Interviewer: Which surface of bacterial peptide deformylase does this nanobody cover?

Designer: A patch of loops, helices and strands that mixes hydrophobic and charged side chains. All structures and binding effects here are computational predictions, with no experimental measurements behind them.

Interviewer: The target sequence is: MPKLLNIITHPNEILREKSVVIKKTDILKLEMKKLCEDMTLTMLEKDGVGLAAPQIGKNIRLAVVNTKSGPLHIFNPEIVKFSWTKEWGEEGCLSVPGVFGQVKRSKTIICNYTDKEGAPQSIEVSGLMARVFQHEIDHLDGILFIDKAKKIK

The starting nanobody, numbered sequentially rather than by an antibody scheme, is: QVQLVESGGGLVQPGGSLRLSCAASGFDISTYILAWFRQAPGKEREGVSWLSAIGGTTTYVDSVKDRFTISRHNANNTVYLQMNMLKPEDTAIYYCAAGSAFGGRRKELQYLYWGQGTQVTVSS

Predicted starting complex, target first:
């Protein structure tokens, strides 16, 4: 049964650490599948558009993002192309409750990642989805949206 | 200028229906979490319904479940609350709110744009 995980909040140091790459063999383990289920439940119960593993206390390169087709787990994500065109947008974070700000992100990105079956994938996303990917991948590098935000409220 | 403006409140008998509207200007509602809150006399403001930014998932508190329906019309930049089978305990000022898609939905802290409210009174 999936469990609701506790969200780690700023200024906890784990949010600032660079997450470690996950070996393919570890992706396929039952404990990793359970973690993915728990992160998905946690994201959905908190009505989040994404959740990165550091936010639940795990220093590994894993995030889950909510898409129109359902939750997507991205292991070892790497953005390989950023569009020239950038746009400002409102961001907040489950790990920085009550704080919002405008963040400038690329409108379109191409992201390579490993899926939960261990297969390599490439995805092109734009708009809100591109923003979500950039936001969650920043978490894996110890970067919070407040580092980039303007007009913080 | 960012603004949310509620309308559609009023006096209604128990068992009746009202439809609240919330018109947004100065921002595009399509990428925000949208919510309705209410504040009854002498009570803390509480959330009653939420509409997710992605996927259109709706959530309701138990006391209004199956009676209230939140929806949005992105082309008109408007969010709605259909309230059916109204009870005296639904009497409150109703507020429309918009929050960041990233911030979660349930606490007032997560919402950055608020309307001024519209009164709903349910009495015989």

The first step pairs R105K and L109S in CDR3. What happens?

Designer: The pair is predicted to stabilize the complex and is kept. Arg105 rests against target Asp47, and Lys105 adds a salt bridge there. Position 109 only grazes the target either way, while binder Ala101 and Gln110 gain contacts with target Leu128 and Phe100, respectively.

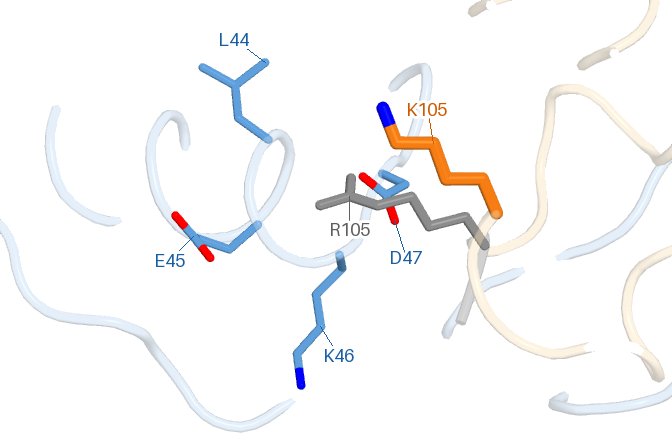
R105K beside target Lys46 and Asp47, with the old side chain gray, the new one orange and target residues blue. Only one of the repeated predictions is pictured each time, with dashes for its possible hydrogen bonds; the text goes by what most predictions agree on, which may be fewer bonds.

Interviewer: What about I54S with L112E?

Designer: They are predicted to destabilize the complex severely relative to the best design so far. Binder Ile54 lies against target Val49, Thr67, Leu128 and Met129, and Leu112 against target Glu90 and Phe100. No reliable pose emerges afterward. Lost hydrophobic contact and repulsion from Glu90 are both plausible causes.

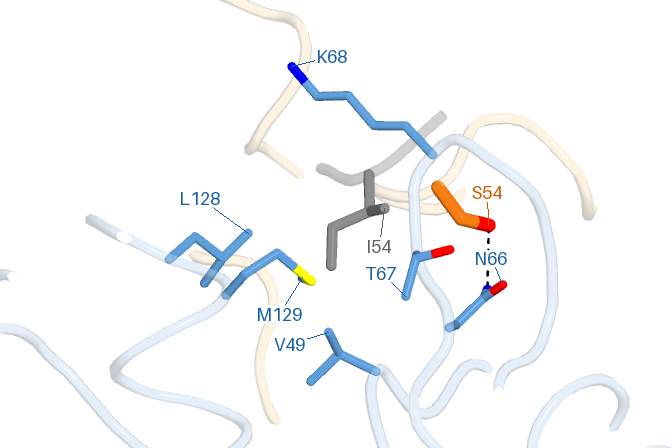
I54S near target Val49, Thr67, Leu128 and Met129.

Interviewer: And S100K with L112I?

Designer: Strong destabilization is predicted, leaving the binder's placement uncertain. Both original residues touch target Phe100, so either a long lysine or a differently branched isoleucine could disturb that fit.

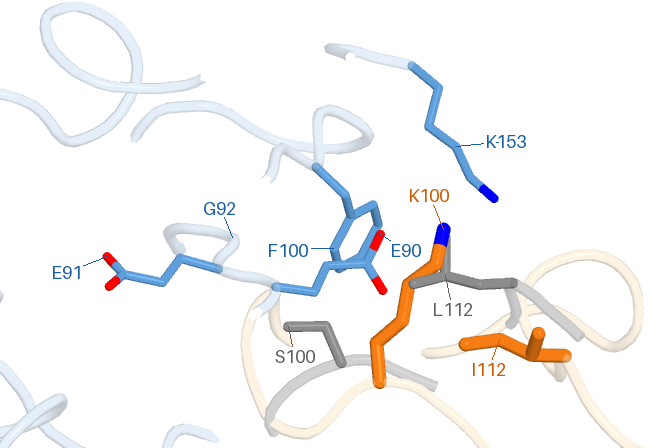
S100K and L112I near target Glu90 and Phe100.

Interviewer: How do S100G and G104S fare?

Designer: Predicted stability is about the same, so neither is kept. Binder positions 100 and 112 lose their packing against target Phe100, and position 104 still only brushes the target. The Ser100 side chain appears dispensable here.

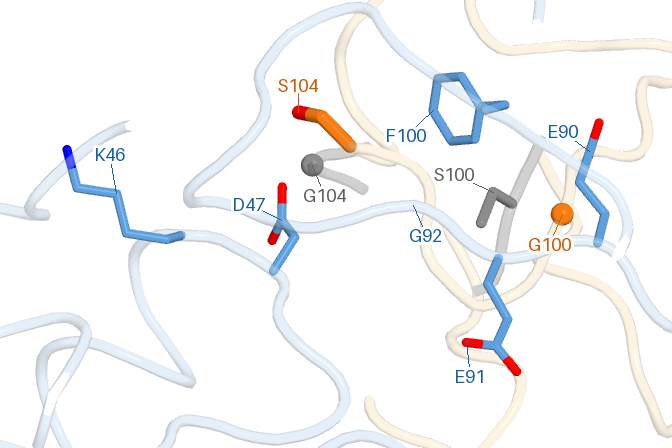
S100G and G104S with target Lys46, Asp47 and Phe100.

Interviewer: What does I54G do?

Designer: It is predicted to destabilize the complex. Glycine merely skims target Lys68 and Leu128, giving up isoleucine's packing around Val49, Leu128 and Met129. That hydrophobic patch probably needs a side chain to cover it.

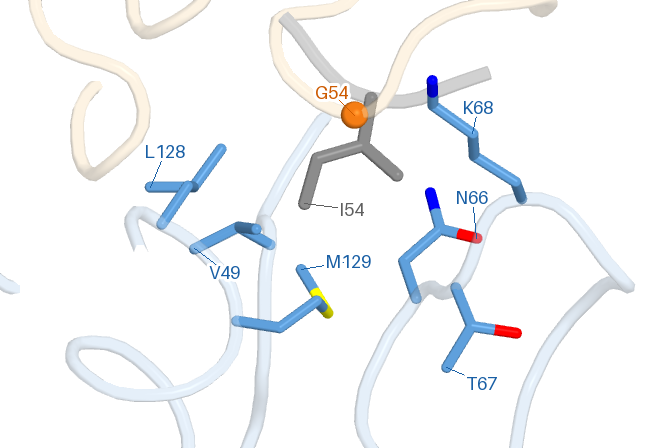
I54G near target Val49, Lys68, Leu128 and Met129.

Interviewer: And Y113V?

Designer: The modelled complex is about as stable as before, so tyrosine stays. It only grazes target Glu90 and Lys153, and valine makes no lasting contact, so there seems little to lose.

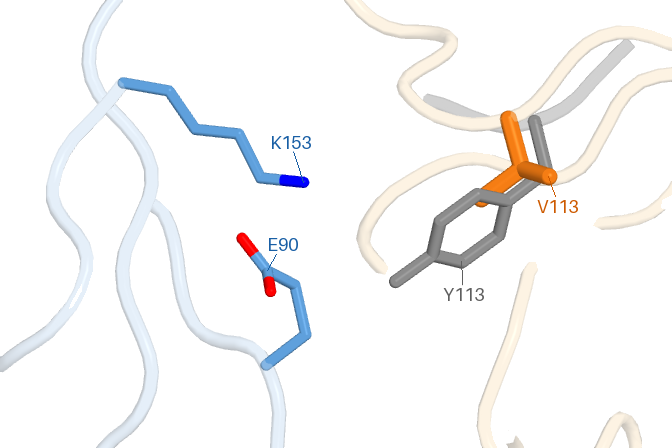
Y113V beside target Glu90 and Lys153.

Interviewer: What of L112W with Y113F?

Designer: Together they are predicted to destabilize the complex. Tryptophan meets target Glu90 and Phe100 just as leucine does, while Phe113 loses tyrosine's faint contacts. The contacts do not really explain the decline.

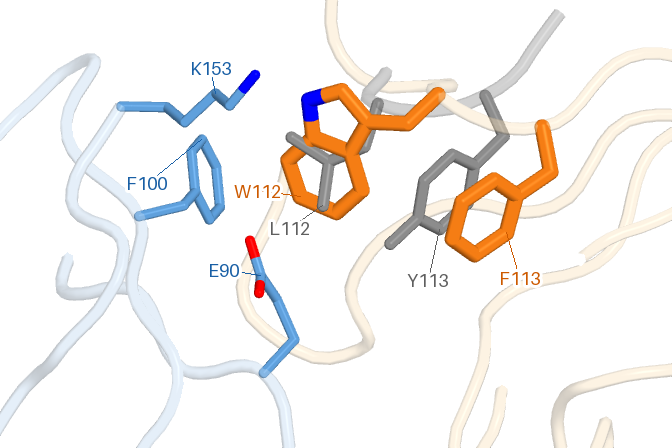
L112W and Y113F near target Glu90, Phe100 and Lys153.

Interviewer: Suppose S100G comes with F102Y?

Designer: That is predicted to destabilize the complex greatly, with no dependable pose. Binder Phe102 sits in a pocket of target Val49, Glu91, Gly92, Arg131, Val132 and His135. Since S100G is tolerated in another pairing, I suspect tyrosine's added hydroxyl fits poorly, though this step does not isolate it.

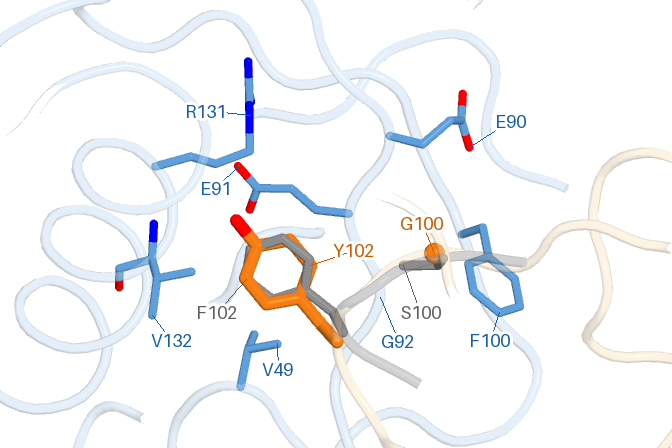
F102Y and S100G among target Val49, Gly92, Arg131 and Val132.

Interviewer: What if K105R restores the arginine?

Designer: No real change is predicted, and lysine stays. Both form a salt bridge with target Asp47 here, so either positive side chain seems to serve. That suggests the first step's gain owes more to L109S.

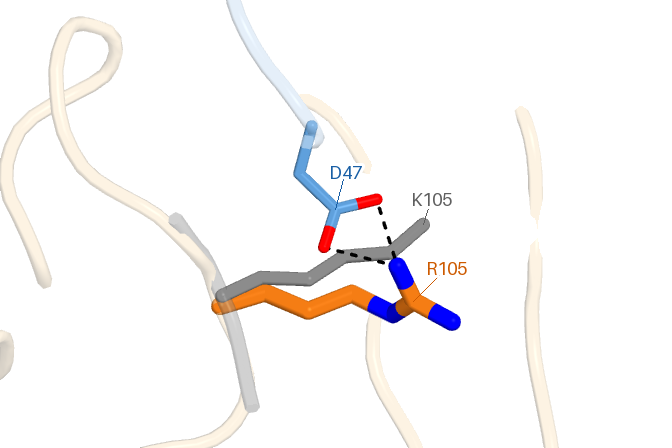
K105R beside target Asp47.

Interviewer: And S100K alone?

Designer: By itself it is predicted to destabilize the complex sharply. Serine fits against target Phe100, whereas the lysine variant cannot be placed reliably. With glycine tolerated, the likely problem is lysine's size or charge.

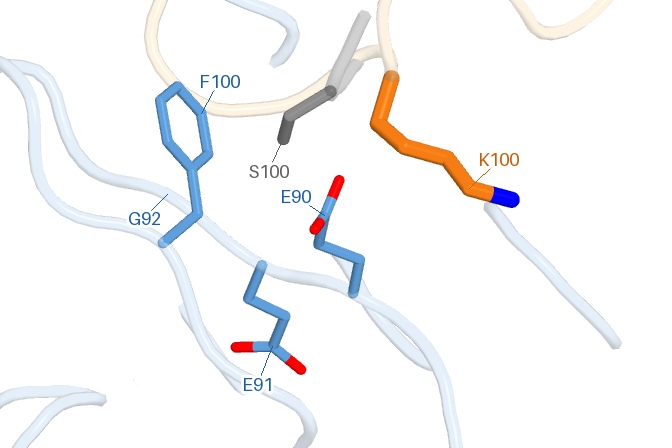
S100K near target Glu90, Glu91, Gly92 and Phe100.

Interviewer: What comes of G104D?

Designer: This swap is predicted to stabilize the complex greatly, making a new best design so far. Where glycine hardly reaches the target, aspartate forms a salt bridge with its Lys46, a likely source of the gain. In CDR2, Ser52 gains a hydrogen bond to the target's Gly48 backbone, and the Ile54 backbone gains one to target Asn66. Meanwhile, Lys105 releases target Asp47, and Leu112 leaves target Phe100.

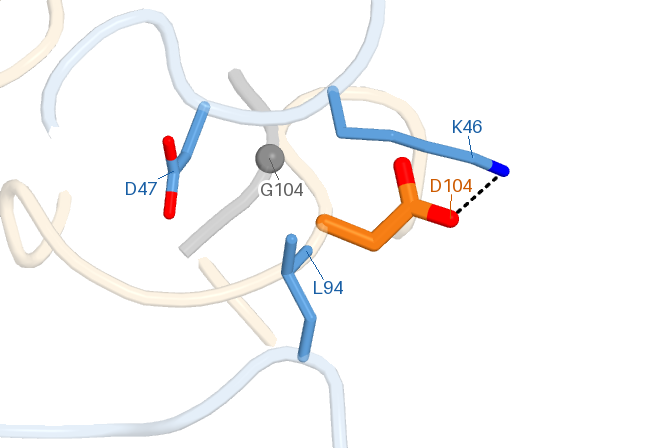
G104D near target Lys46, Asp47 and Leu94.

Interviewer: From there, what about F102S with G103S?

Designer: A large destabilization is predicted. Ser102 makes backbone hydrogen bonds with target Cys93 and Leu94, but of the ring's packing partners it retains only Gly92. Position 103 touches lightly either way. The new bonds probably cannot make up for an emptied pocket, though G103S may contribute.

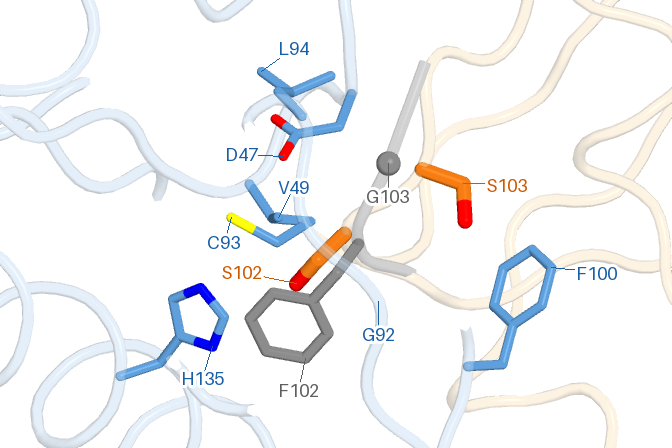
F102S and G103S near target Gly92, Cys93, Leu94 and His135.

Interviewer: And S52H with F102L?

Designer: They are predicted to destabilize the complex heavily, and no trustworthy pose remains. Binder Ser52 hydrogen-bonds to the backbone of target Asp47 and Gly48, where histidine may be too bulky. Leucine may also fill the pocket less well than a flat ring.

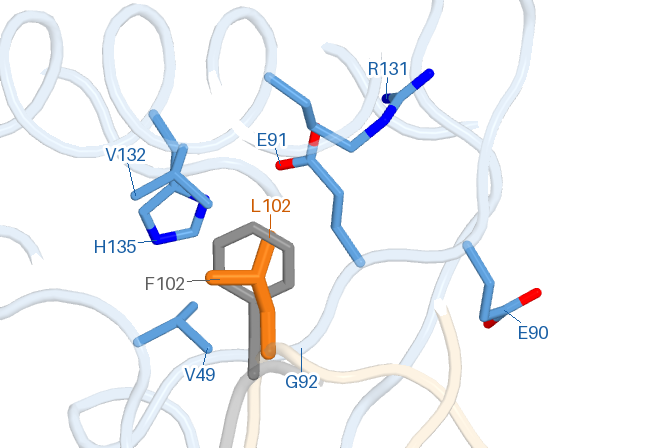
F102L among target Val49, Arg131, Val132 and His135.

Interviewer: How about G55S?

Designer: It is predicted to destabilize the complex strongly. Both residues only brush target Asn66 and Thr67, but nearby Ser52 and Ile54 lose their hydrogen bonds to target Gly48 and Asn66, even as Lys105 regains its salt bridge. Glycine may permit a CDR2 backbone shape that serine resists.

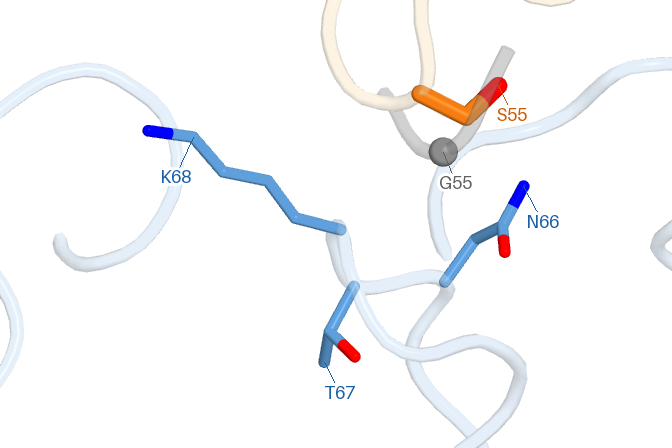
G55S beside target Asn66, Thr67 and Lys68.

Interviewer: And T31Y with G55H?

Designer: The prediction is a greatly destabilized complex, despite new contacts at two previously peripheral positions. Tyr31 hydrogen-bonds to target Glu87, and His55 to the target's Thr67 backbone. Yet the same Ser52 and Ile54 bonds disappear, which again fits a need for glycine, although T31Y could share the blame.

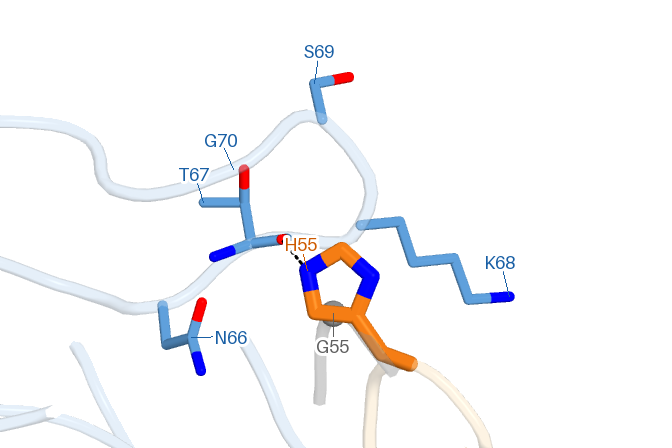
G55H near target Asn66, Thr67 and Lys68.

Interviewer: What happens with S109L and Q110Y?

Designer: They are predicted to stabilize the complex greatly, and both are kept. Before, Ser109 grazes target Phe100 and Gln110 rests against it. Now Leu109 covers target Pro97 and Gly98, while Tyr110 lies against Leu94 and Pro97 and hydrogen-bonds to the Leu94 backbone. Burying this loop plausibly outweighs losing the CDR2 bonds to target Gly48 and Asn66. Leu109 makes little contact in the starting design, so its value may depend on its neighbors.

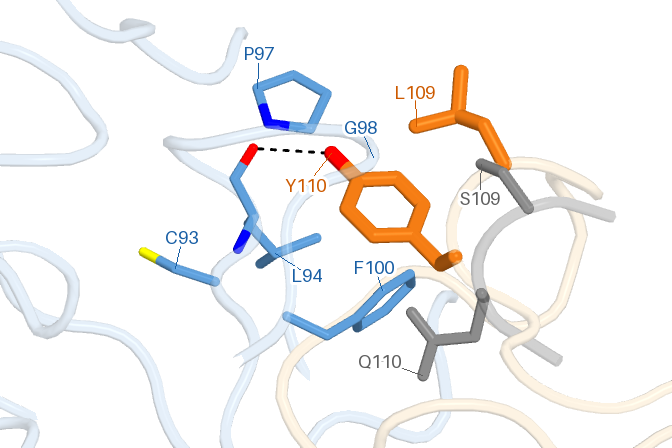
Q110Y and S109L beside target Leu94, Pro97, Gly98 and Phe100.

Interviewer: Which design is best overall?

Designer: That one, with a predicted complex far more stable than at the start. It carries G104D, R105K and Q110Y, with position 109 back to leucine.

Its sequence is: QVQLVESGGGLVQPGGSLRLSCAASGFDISTYILAWFRQAPGKEREGVSWLSAIGGTTTYVDSVKDRFTISRHNANNTVYLQMNMLKPEDTAIYYCAAGSAFGDKRKELYYLYWGQGTQVTVSS

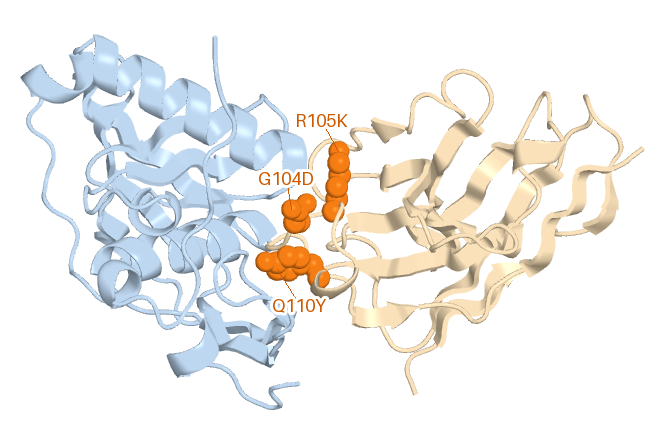
The whole final complex, with the target pale blue, the binder pale orange and side chains that differ from the start as orange spheres.

Interviewer: So what does this target want from a binder?

Designer: The predictions favor phenylalanine at binder position 102 for the pocket around target Val132 and His135, and a hydrophobic side chain at 54 over target Leu128 and Met129. They favor aspartate at 104 facing target Lys46, and accept lysine or arginine at 105 facing Asp47. Binder Leu109 and Tyr110 together suit the target loop around Pro97.

They also favor keeping binder position 100 small and 55 as glycine. Avoid lysine at 100, stripping the side chain from 54, and replacing Phe102, though that warning rests on paired swaps. Added contacts alone do not ensure a more stable predicted complex.